# Tuning a minibinder against an EboA domain protein

The target is an EboA domain-containing protein from Nonomuraea angiospora, possibly a single domain of it: MKEPAREWLAQAVRQVEADPYAIHRLFAQAERRGGPGARRALLKALGGDHAVIRKLYERGDTGERLAILSALPELDLGPAAVDLVEDALRANDARLVAAALGPYGSAWLDD

The starting binder has 78 residues: ESELKKKFKQFYKTNKDLEDKILKKAFKYWLKNNAEELKVIGGFKKDKESRKEFYEIFLKIKKEMKKKDKKKKKKKKN

Computed backbone of the complex, before any changes:
């Protein structure tokens, strides 16, 4: 029997590849419909569109924000997302702080 | 208890589950993010010497808080 989650995710990835703005309707339902790792797959399909990534982060819950912060090293953004990392460092939430200080934050934050 | 010590305790309580390397980095950025308040309540300056001094103060508070956490665990067991 085919996994409905794998099918959904494959279609969602294709939609984002064809139209980056599709991620705004897909991202919030990604974990529920596509399972663990679906958010990361959508972010990788989106790539380095800082404006879209910022909107996803600003409107995201903690889980969505954690997924975005964890994916940053894979998105070829250079220093463009440092502001998101800095926002996460101001959060009163150790999970967001830890994600902010992962590989992307370590590479791009000023000392 | 000083306002500075209260702020350091707050930071510790929020972040105490972080690994030590990450906690040190988190403290560094916390100083940067709160520099104006820390200047007012504790004389913090945005230079290497002041960051080192404040980190040493934090380490003393961290040690105190760790001892307090161990005593609470021992009392619950008894």
């Amino acid at each position: 029997m085919k996994e409905p989650a794998r099918e959904w995710l494959a279609q969602a990835v294709r939609q984002v590849e064809a139209d980056p703005y599709a991620i705004h309707r897909l991202f919030a339902q990604a974990e529920r419909r596509g399972g663990p790792g679906a958010r990361r797959a959508l972010l990788k399909a989106l790539g380095g569109d800082h404006a879209v990534i910022r909107k996803l982060y600003e409107r995201g819950d903690t889980g969505e924000r954690l997924a975005i912060l964890s994916a940053l090293p894979e998105l070829d953004l250079g220093p463009a997302a440092v502001d998101l990392v800095e926002d996460a460092l101001r959060a009163n939430d150790a999970r967001l702080v830890a994600a902010a200080l992962g590989p992307y934050g370590s590479a791009w934050l000023d000392d | 208890e000083s306002e500075l010590k209260k702020k350091f305790k707050q930071f510790y309580k929020t972040n105490k589950d972080l690994e030590d390397k990450i906690l040190k980095k988190a403290f560094k950025y916390w100083l940067k993010n709160n520099a104006e308040e820390l200047k007012v309540i504790g004389g913090f300056k945005k230079d290497k010497e002041s960051r080192k001094e404040f980190y040493e103060i934090f380490l003393k508070i961290k040690k105190e808080m760790k001892k307090k956490d161990k005593k609470k665990k021992k009392k619950k067991k008894n």

The site is a largely helical stretch of the target. Leu89, Ala94, Val97, Ala98, Leu101 and Leu109 offer a nonpolar surface, with polar Asn92, Asp110 and Asp111 in the adjoining loops. The binder meets it with its first two helices and the loop between them.

All structures and effects on binding here are computed predictions, not measurements. Each variant is compared with the parent, the best design so far.

## 1. Position 42

With serine in place of Gly42, the binder ranks higher, and this variant becomes the parent. Neither residue keeps a steady contact with the target, so the interface does not explain the gain. Serine may restrain a flexible binder loop.

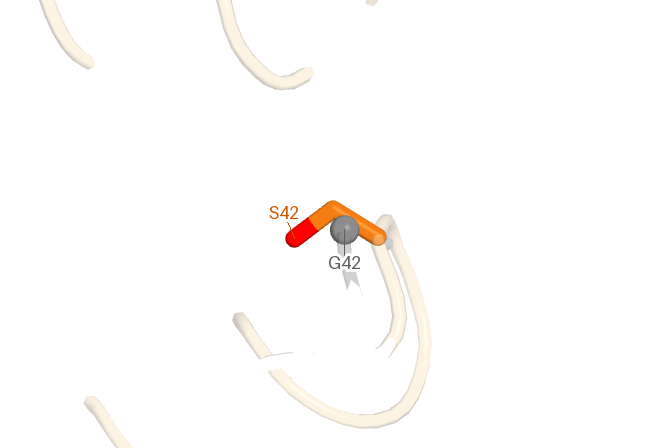
Serine in place of Gly42, with no target residue near enough to draw; close-ups show old side chains in gray, new ones in orange and target residues in blue. Only one of the repeated predictions is pictured each time, with dashes for its possible hydrogen bonds; some don't hold up in repeat predictions, and the text doesn't count them.

## 2. Position 51

Tryptophan in place of Arg51 brings a predicted loss, and the binder's placement becomes uncertain. This arginine, in the third helix, has no stable target contact, so the cause is unclear.

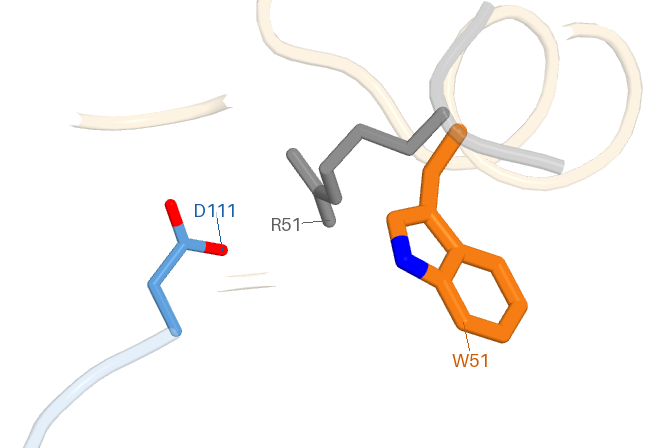
Tryptophan in place of Arg51, with target Asp111.

## 3. Position 18

Put lysine in place of Leu18 and predicted affinity falls sharply, leaving no reliable bound arrangement. From the connecting loop, the leucine rests against target Ala94 and Ala98. Their methyl groups suit a nonpolar partner and probably cannot compensate for burying a charge.

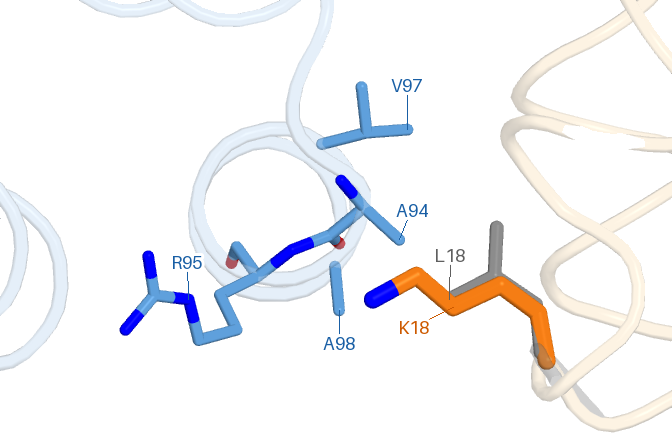
Lysine in place of Leu18, laid onto the parent's pose, with target Ala94, Val97 and Ala98.

## 4. Positions 14, 18 and 29

Lysine in place of Thr14, phenylalanine in place of Leu18 and valine in place of Tyr29 together score far below the parent. The docking is uncertain. In the parent, Thr14 hydrogen-bonds to target Asn92, while Tyr29, in the second helix, lies against Leu89, Leu101 and Leu109 and hydrogen-bonds to the Asp110 backbone. Valine lacks that reach and the hydroxyl, though any of the changes could be responsible.

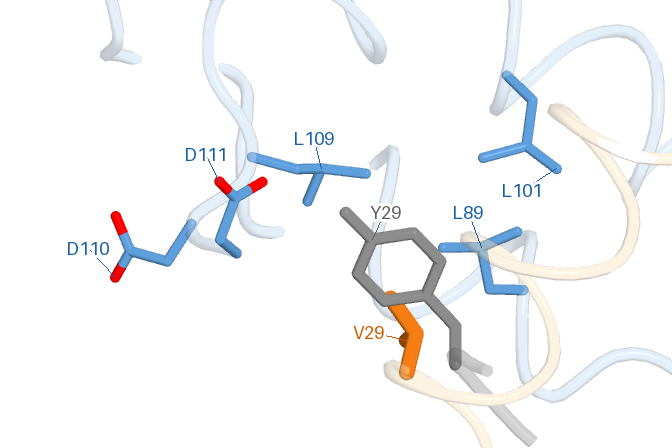
Valine in place of Tyr29, with target Leu89, Leu101, Leu109 and Asp110.

## 5. Positions 25, 26 and 28

Arginine in place of Lys25, valine in place of Ala26 and arginine in place of Lys28 give a large predicted loss, with no dependable pose. The original second-helix residues only graze the target: Lys25 at Leu101 and Ser106, Ala26 at Val97 and Leu101, and Lys28 at Asp111. Charge is preserved, so added bulk is a plausible cause.

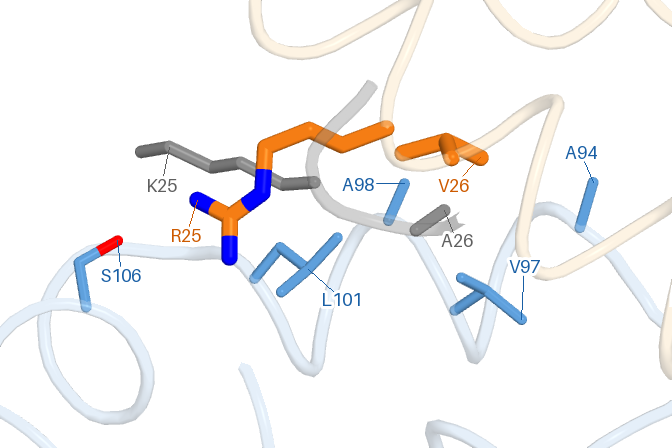
Valine in place of Ala26 and arginine in place of Lys25, with target Val97, Leu101 and Ser106.

## 6. Positions 22 and 32

With glutamine in place of Ile22 and glutamate in place of Lys32, the binder ranks far lower and cannot be placed reliably. Ile22 lightly touches target Ala98 and Leu101. Lys32 hydrogen-bonds to the Asp110 backbone and leans on Asp111. Glutamate may be repelled by these acids, but its effect is not separable from the glutamine's.

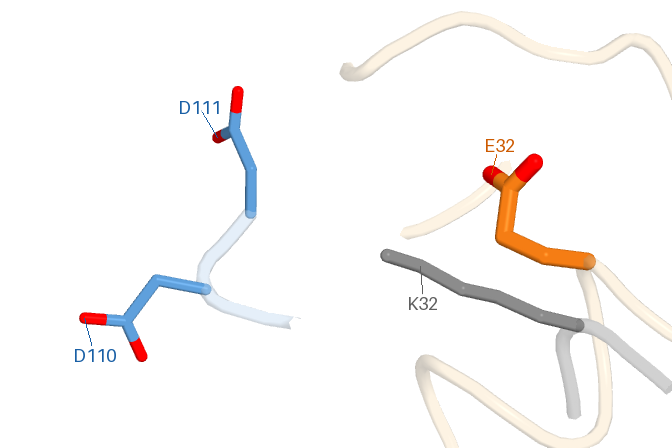
Glutamate in place of Lys32, with target Asp110 and Asp111.

## 7. Positions 18 and 29

Histidine in place of Leu18 plus tryptophan in place of Tyr29 makes predicted affinity fall steeply. No clear binding arrangement emerges. Histidine would bring polarity to the target's alanines, while tryptophan would fit a larger ring, without a hydroxyl, among its leucines. Either could hurt.

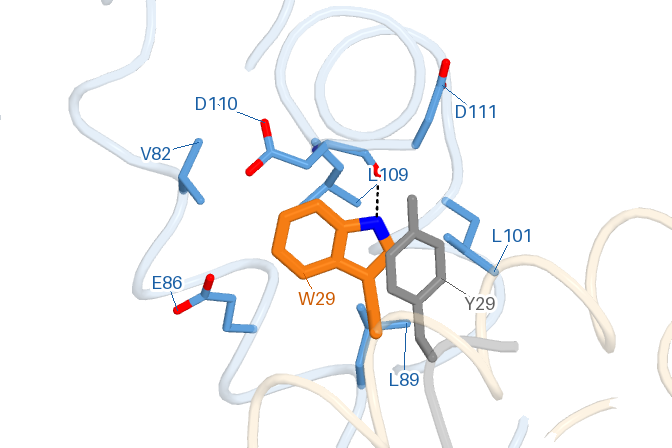
Tryptophan in place of Tyr29, with target Leu89, Leu101, Leu109 and Asp110.

## 8. Position 22

A binder with phenylalanine in place of Ile22 is predicted to bind far more weakly, and its position is uncertain. Isoleucine only brushes target Ala98 and Leu101, yet a larger hydrophobic group does not help. There may be too little room for a rigid ring.

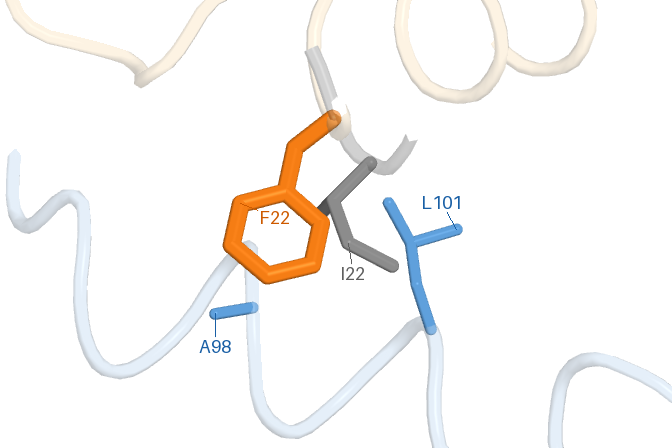
Phenylalanine in place of Ile22, with target Ala98 and Leu101.

## 9. Positions 18, 29 and 51

Tyrosine in place of Leu18, phenylalanine in place of Tyr29 and lysine in place of Arg51 score far below the parent, without a trustworthy pose. Phenylalanine keeps the ring but cannot hydrogen-bond to target Asp110, and tyrosine may crowd Ala94 and Ala98. The combination leaves the hydroxyl's own value unknown.

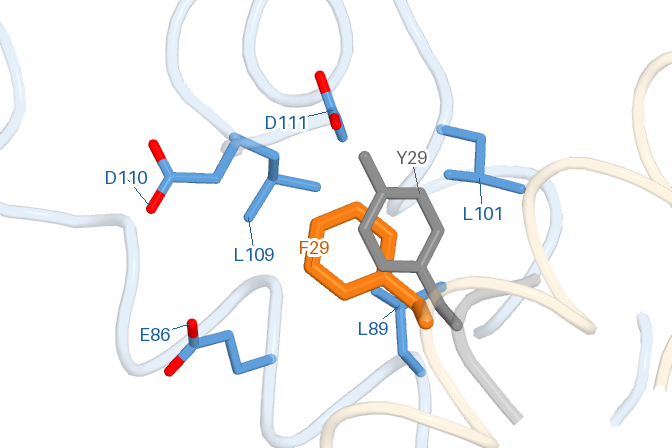
Phenylalanine in place of Tyr29, with target Leu89, Leu101, Leu109 and Asp110.

## 10. Positions 15 and 72

Methionine in place of Asn15 and threonine in place of Lys72 produce a large predicted gain, and both carry forward. In the first helix, asparagine only skims target Ala94 and Val97, whereas methionine settles against them, as suits a flexible, nonpolar side chain. Position 72 has no steady contact before or after, making methionine the likelier contributor, though it is not tested alone.

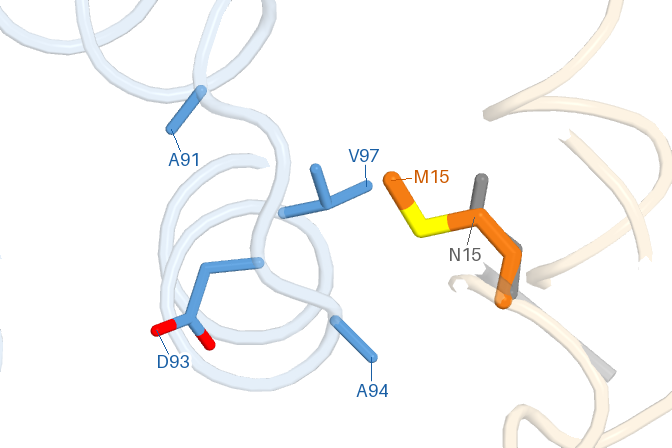
Methionine in place of Asn15, with target Ala94 and Val97.

## 11. Positions 28 and 29

With glutamate in place of Lys28 and methionine in place of Tyr29, predicted affinity falls a long way. The salt bridge Lys28 makes with target Asp111 in this parent disappears. Methionine still meets Leu89 but gives up Leu101, Leu109 and the hydrogen bond to Asp110. Both losses plausibly matter.

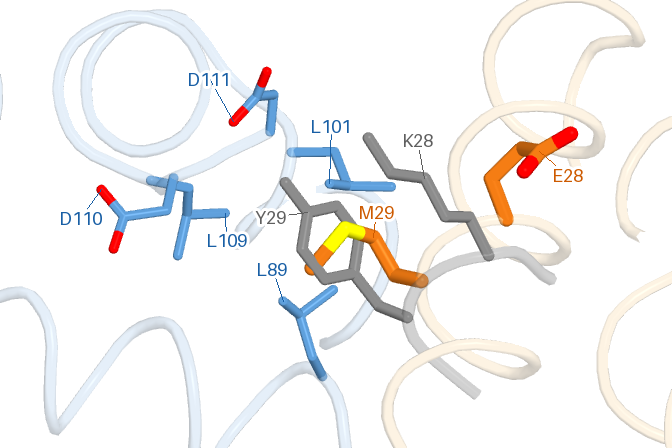
Methionine in place of Tyr29 and glutamate in place of Lys28, with target Leu89, Leu101, Leu109, Asp110 and Asp111.

## 12. Positions 14, 17 and 22

Asparagine in place of Thr14, threonine in place of Asp17 and threonine in place of Ile22 together rank higher, giving a new parent. Asn14 stays against target Asn92 without the earlier hydrogen bond, and Met15 now reaches Asn92 too. Thr17 grazes Ala94, where aspartate had no steady contact. Thr22 sits more firmly against Leu101 than isoleucine did. Smaller side chains may let the surfaces nestle closer, but no single change can be credited.

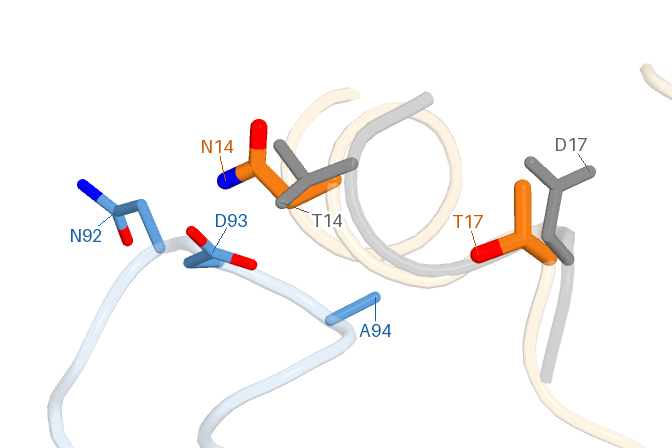
Asparagine in place of Thr14 and threonine in place of Asp17, with target Asn92, Asp93 and Ala94.

## 13. Position 25

Arginine in place of Lys25 scores about level with the parent, which is kept. Where lysine only brushes target Leu101 and Ser106, arginine lies against Leu101 and hydrogen-bonds to its backbone and to Ser106. These additions bring no predicted gain, perhaps because they merely replace bonds to water. The result suggests that variant 5 suffered from its other changes, although its parent differed.

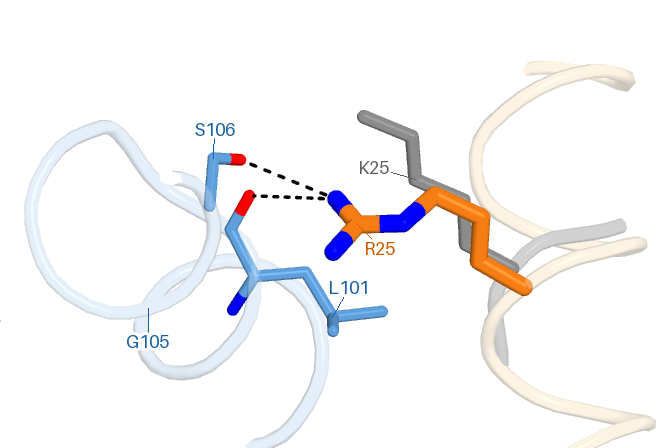
Arginine in place of Lys25, with target Leu101, Gly105 and Ser106.

## 14. Positions 26 and 29

Glutamine in place of Ala26 with arginine in place of Tyr29 brings a large predicted loss and leaves the docking unresolved. Glutamine would need more room beside target Val97 and Leu101, and arginine would put a charge among the leucines that tyrosine covers. Both look ill suited to this nonpolar surface.

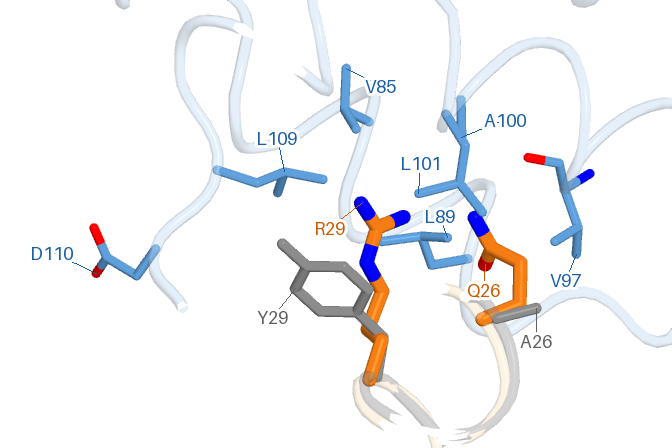
Arginine in place of Tyr29 and glutamine in place of Ala26, laid onto the parent's pose, with target Leu89, Val97, Leu101 and Leu109.

## 15. Positions 14, 28 and 32

The variant with alanine in place of Asn14, methionine in place of Lys28 and asparagine in place of Lys32 is predicted to bind more weakly. Alanine only skims target Asn92 and Ala94. The salt bridge to Asp111 goes, as does Lys32's light touch on Asp110 and Asp111. Removing positive charge near these acids probably contributes.

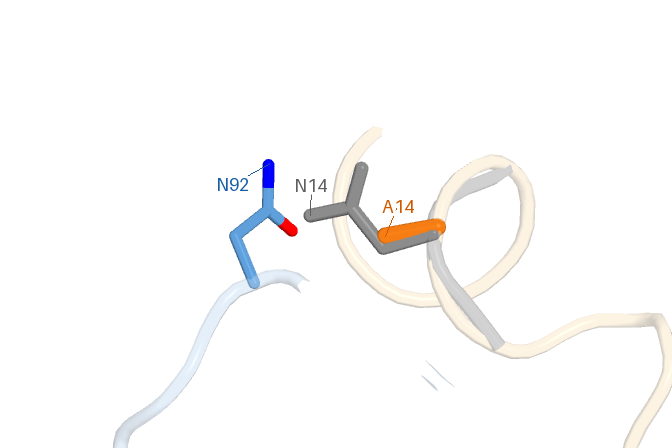
Alanine in place of Asn14, with target Asn92.

## 16. Positions 29 and 32

Lysine in place of Tyr29 and glutamine in place of Lys32 rank below the parent. Lysine imitates much of tyrosine's role, lying along target Leu89 and Leu109 and hydrogen-bonding to the Asp110 backbone, but it misses Leu101. Glutamine grazes only Asp111. A slender chain seems an incomplete substitute for the ring, though the charge lost at position 32 may also count.

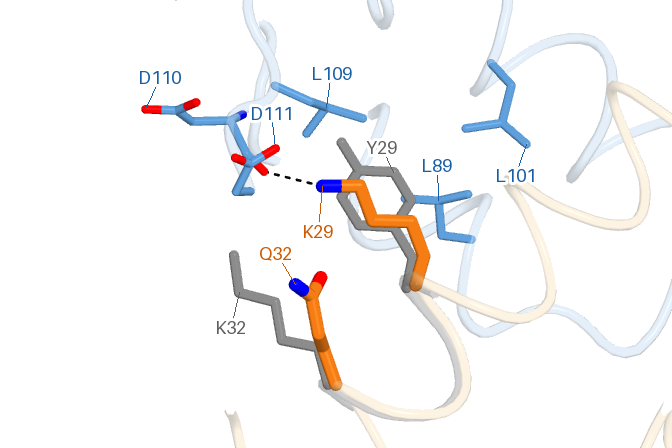
Lysine in place of Tyr29 and glutamine in place of Lys32, with target Leu89, Leu101, Leu109, Asp110 and Asp111.

## 17. Positions 18 and 28

With valine in place of Leu18 and leucine in place of Lys28, predicted affinity falls sharply. The shorter valine keeps target Ala94 but loses Ala98, and leucine cannot form the salt bridge to Asp111. Binder Asn14 also slips off Asn92, suggesting a wider loosening.

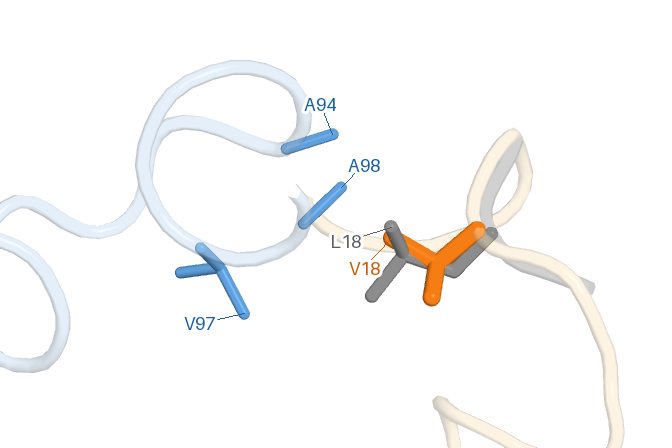
Valine in place of Leu18, with target Ala94, Val97 and Ala98.

## What this target wants

The best design is variant 12, which carries Asn14, Met15, Thr17, Thr22, Ser42 and Thr72. It ranks far above the start, and its interface is predicted with confidence.

Its sequence is: ESELKKKFKQFYKNMKTLEDKTLKKAFKYWLKNNAEELKVISGFKKDKESRKEFYEIFLKIKKEMKKKDKKTKKKKKN

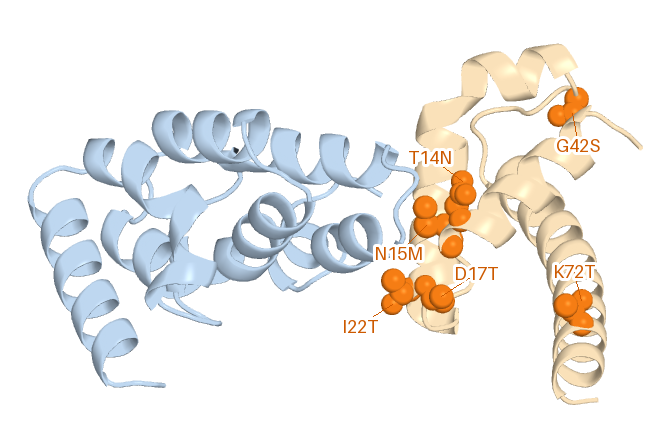
The final complex, with the target in pale blue, the binder in pale orange and side chains that differ from the start as orange spheres.

The predictions favor close-fitting nonpolar contacts: binder Met15 against target Ala94 and Val97, Leu18 against Ala94 and Ala98, and compact Thr22 against Leu101. Tyr29 spans Leu89, Leu101 and Leu109 while bonding to the Asp110 backbone. Every variant replacing Leu18 or Tyr29 ranks lower, though only lysine at position 18 is tested alone.

At the edges, they favor positive charge near the target's aspartates, especially Lys28 paired with Asp111. Binder Asn14 rests on Asn92, and the untested Asn33 on Arg90.

The changes to avoid are lysine at position 18, phenylalanine at 22 and tryptophan at 51. On weaker evidence from combined changes, the predictions also discourage bulk at 26 and acidic residues at 28 or 32.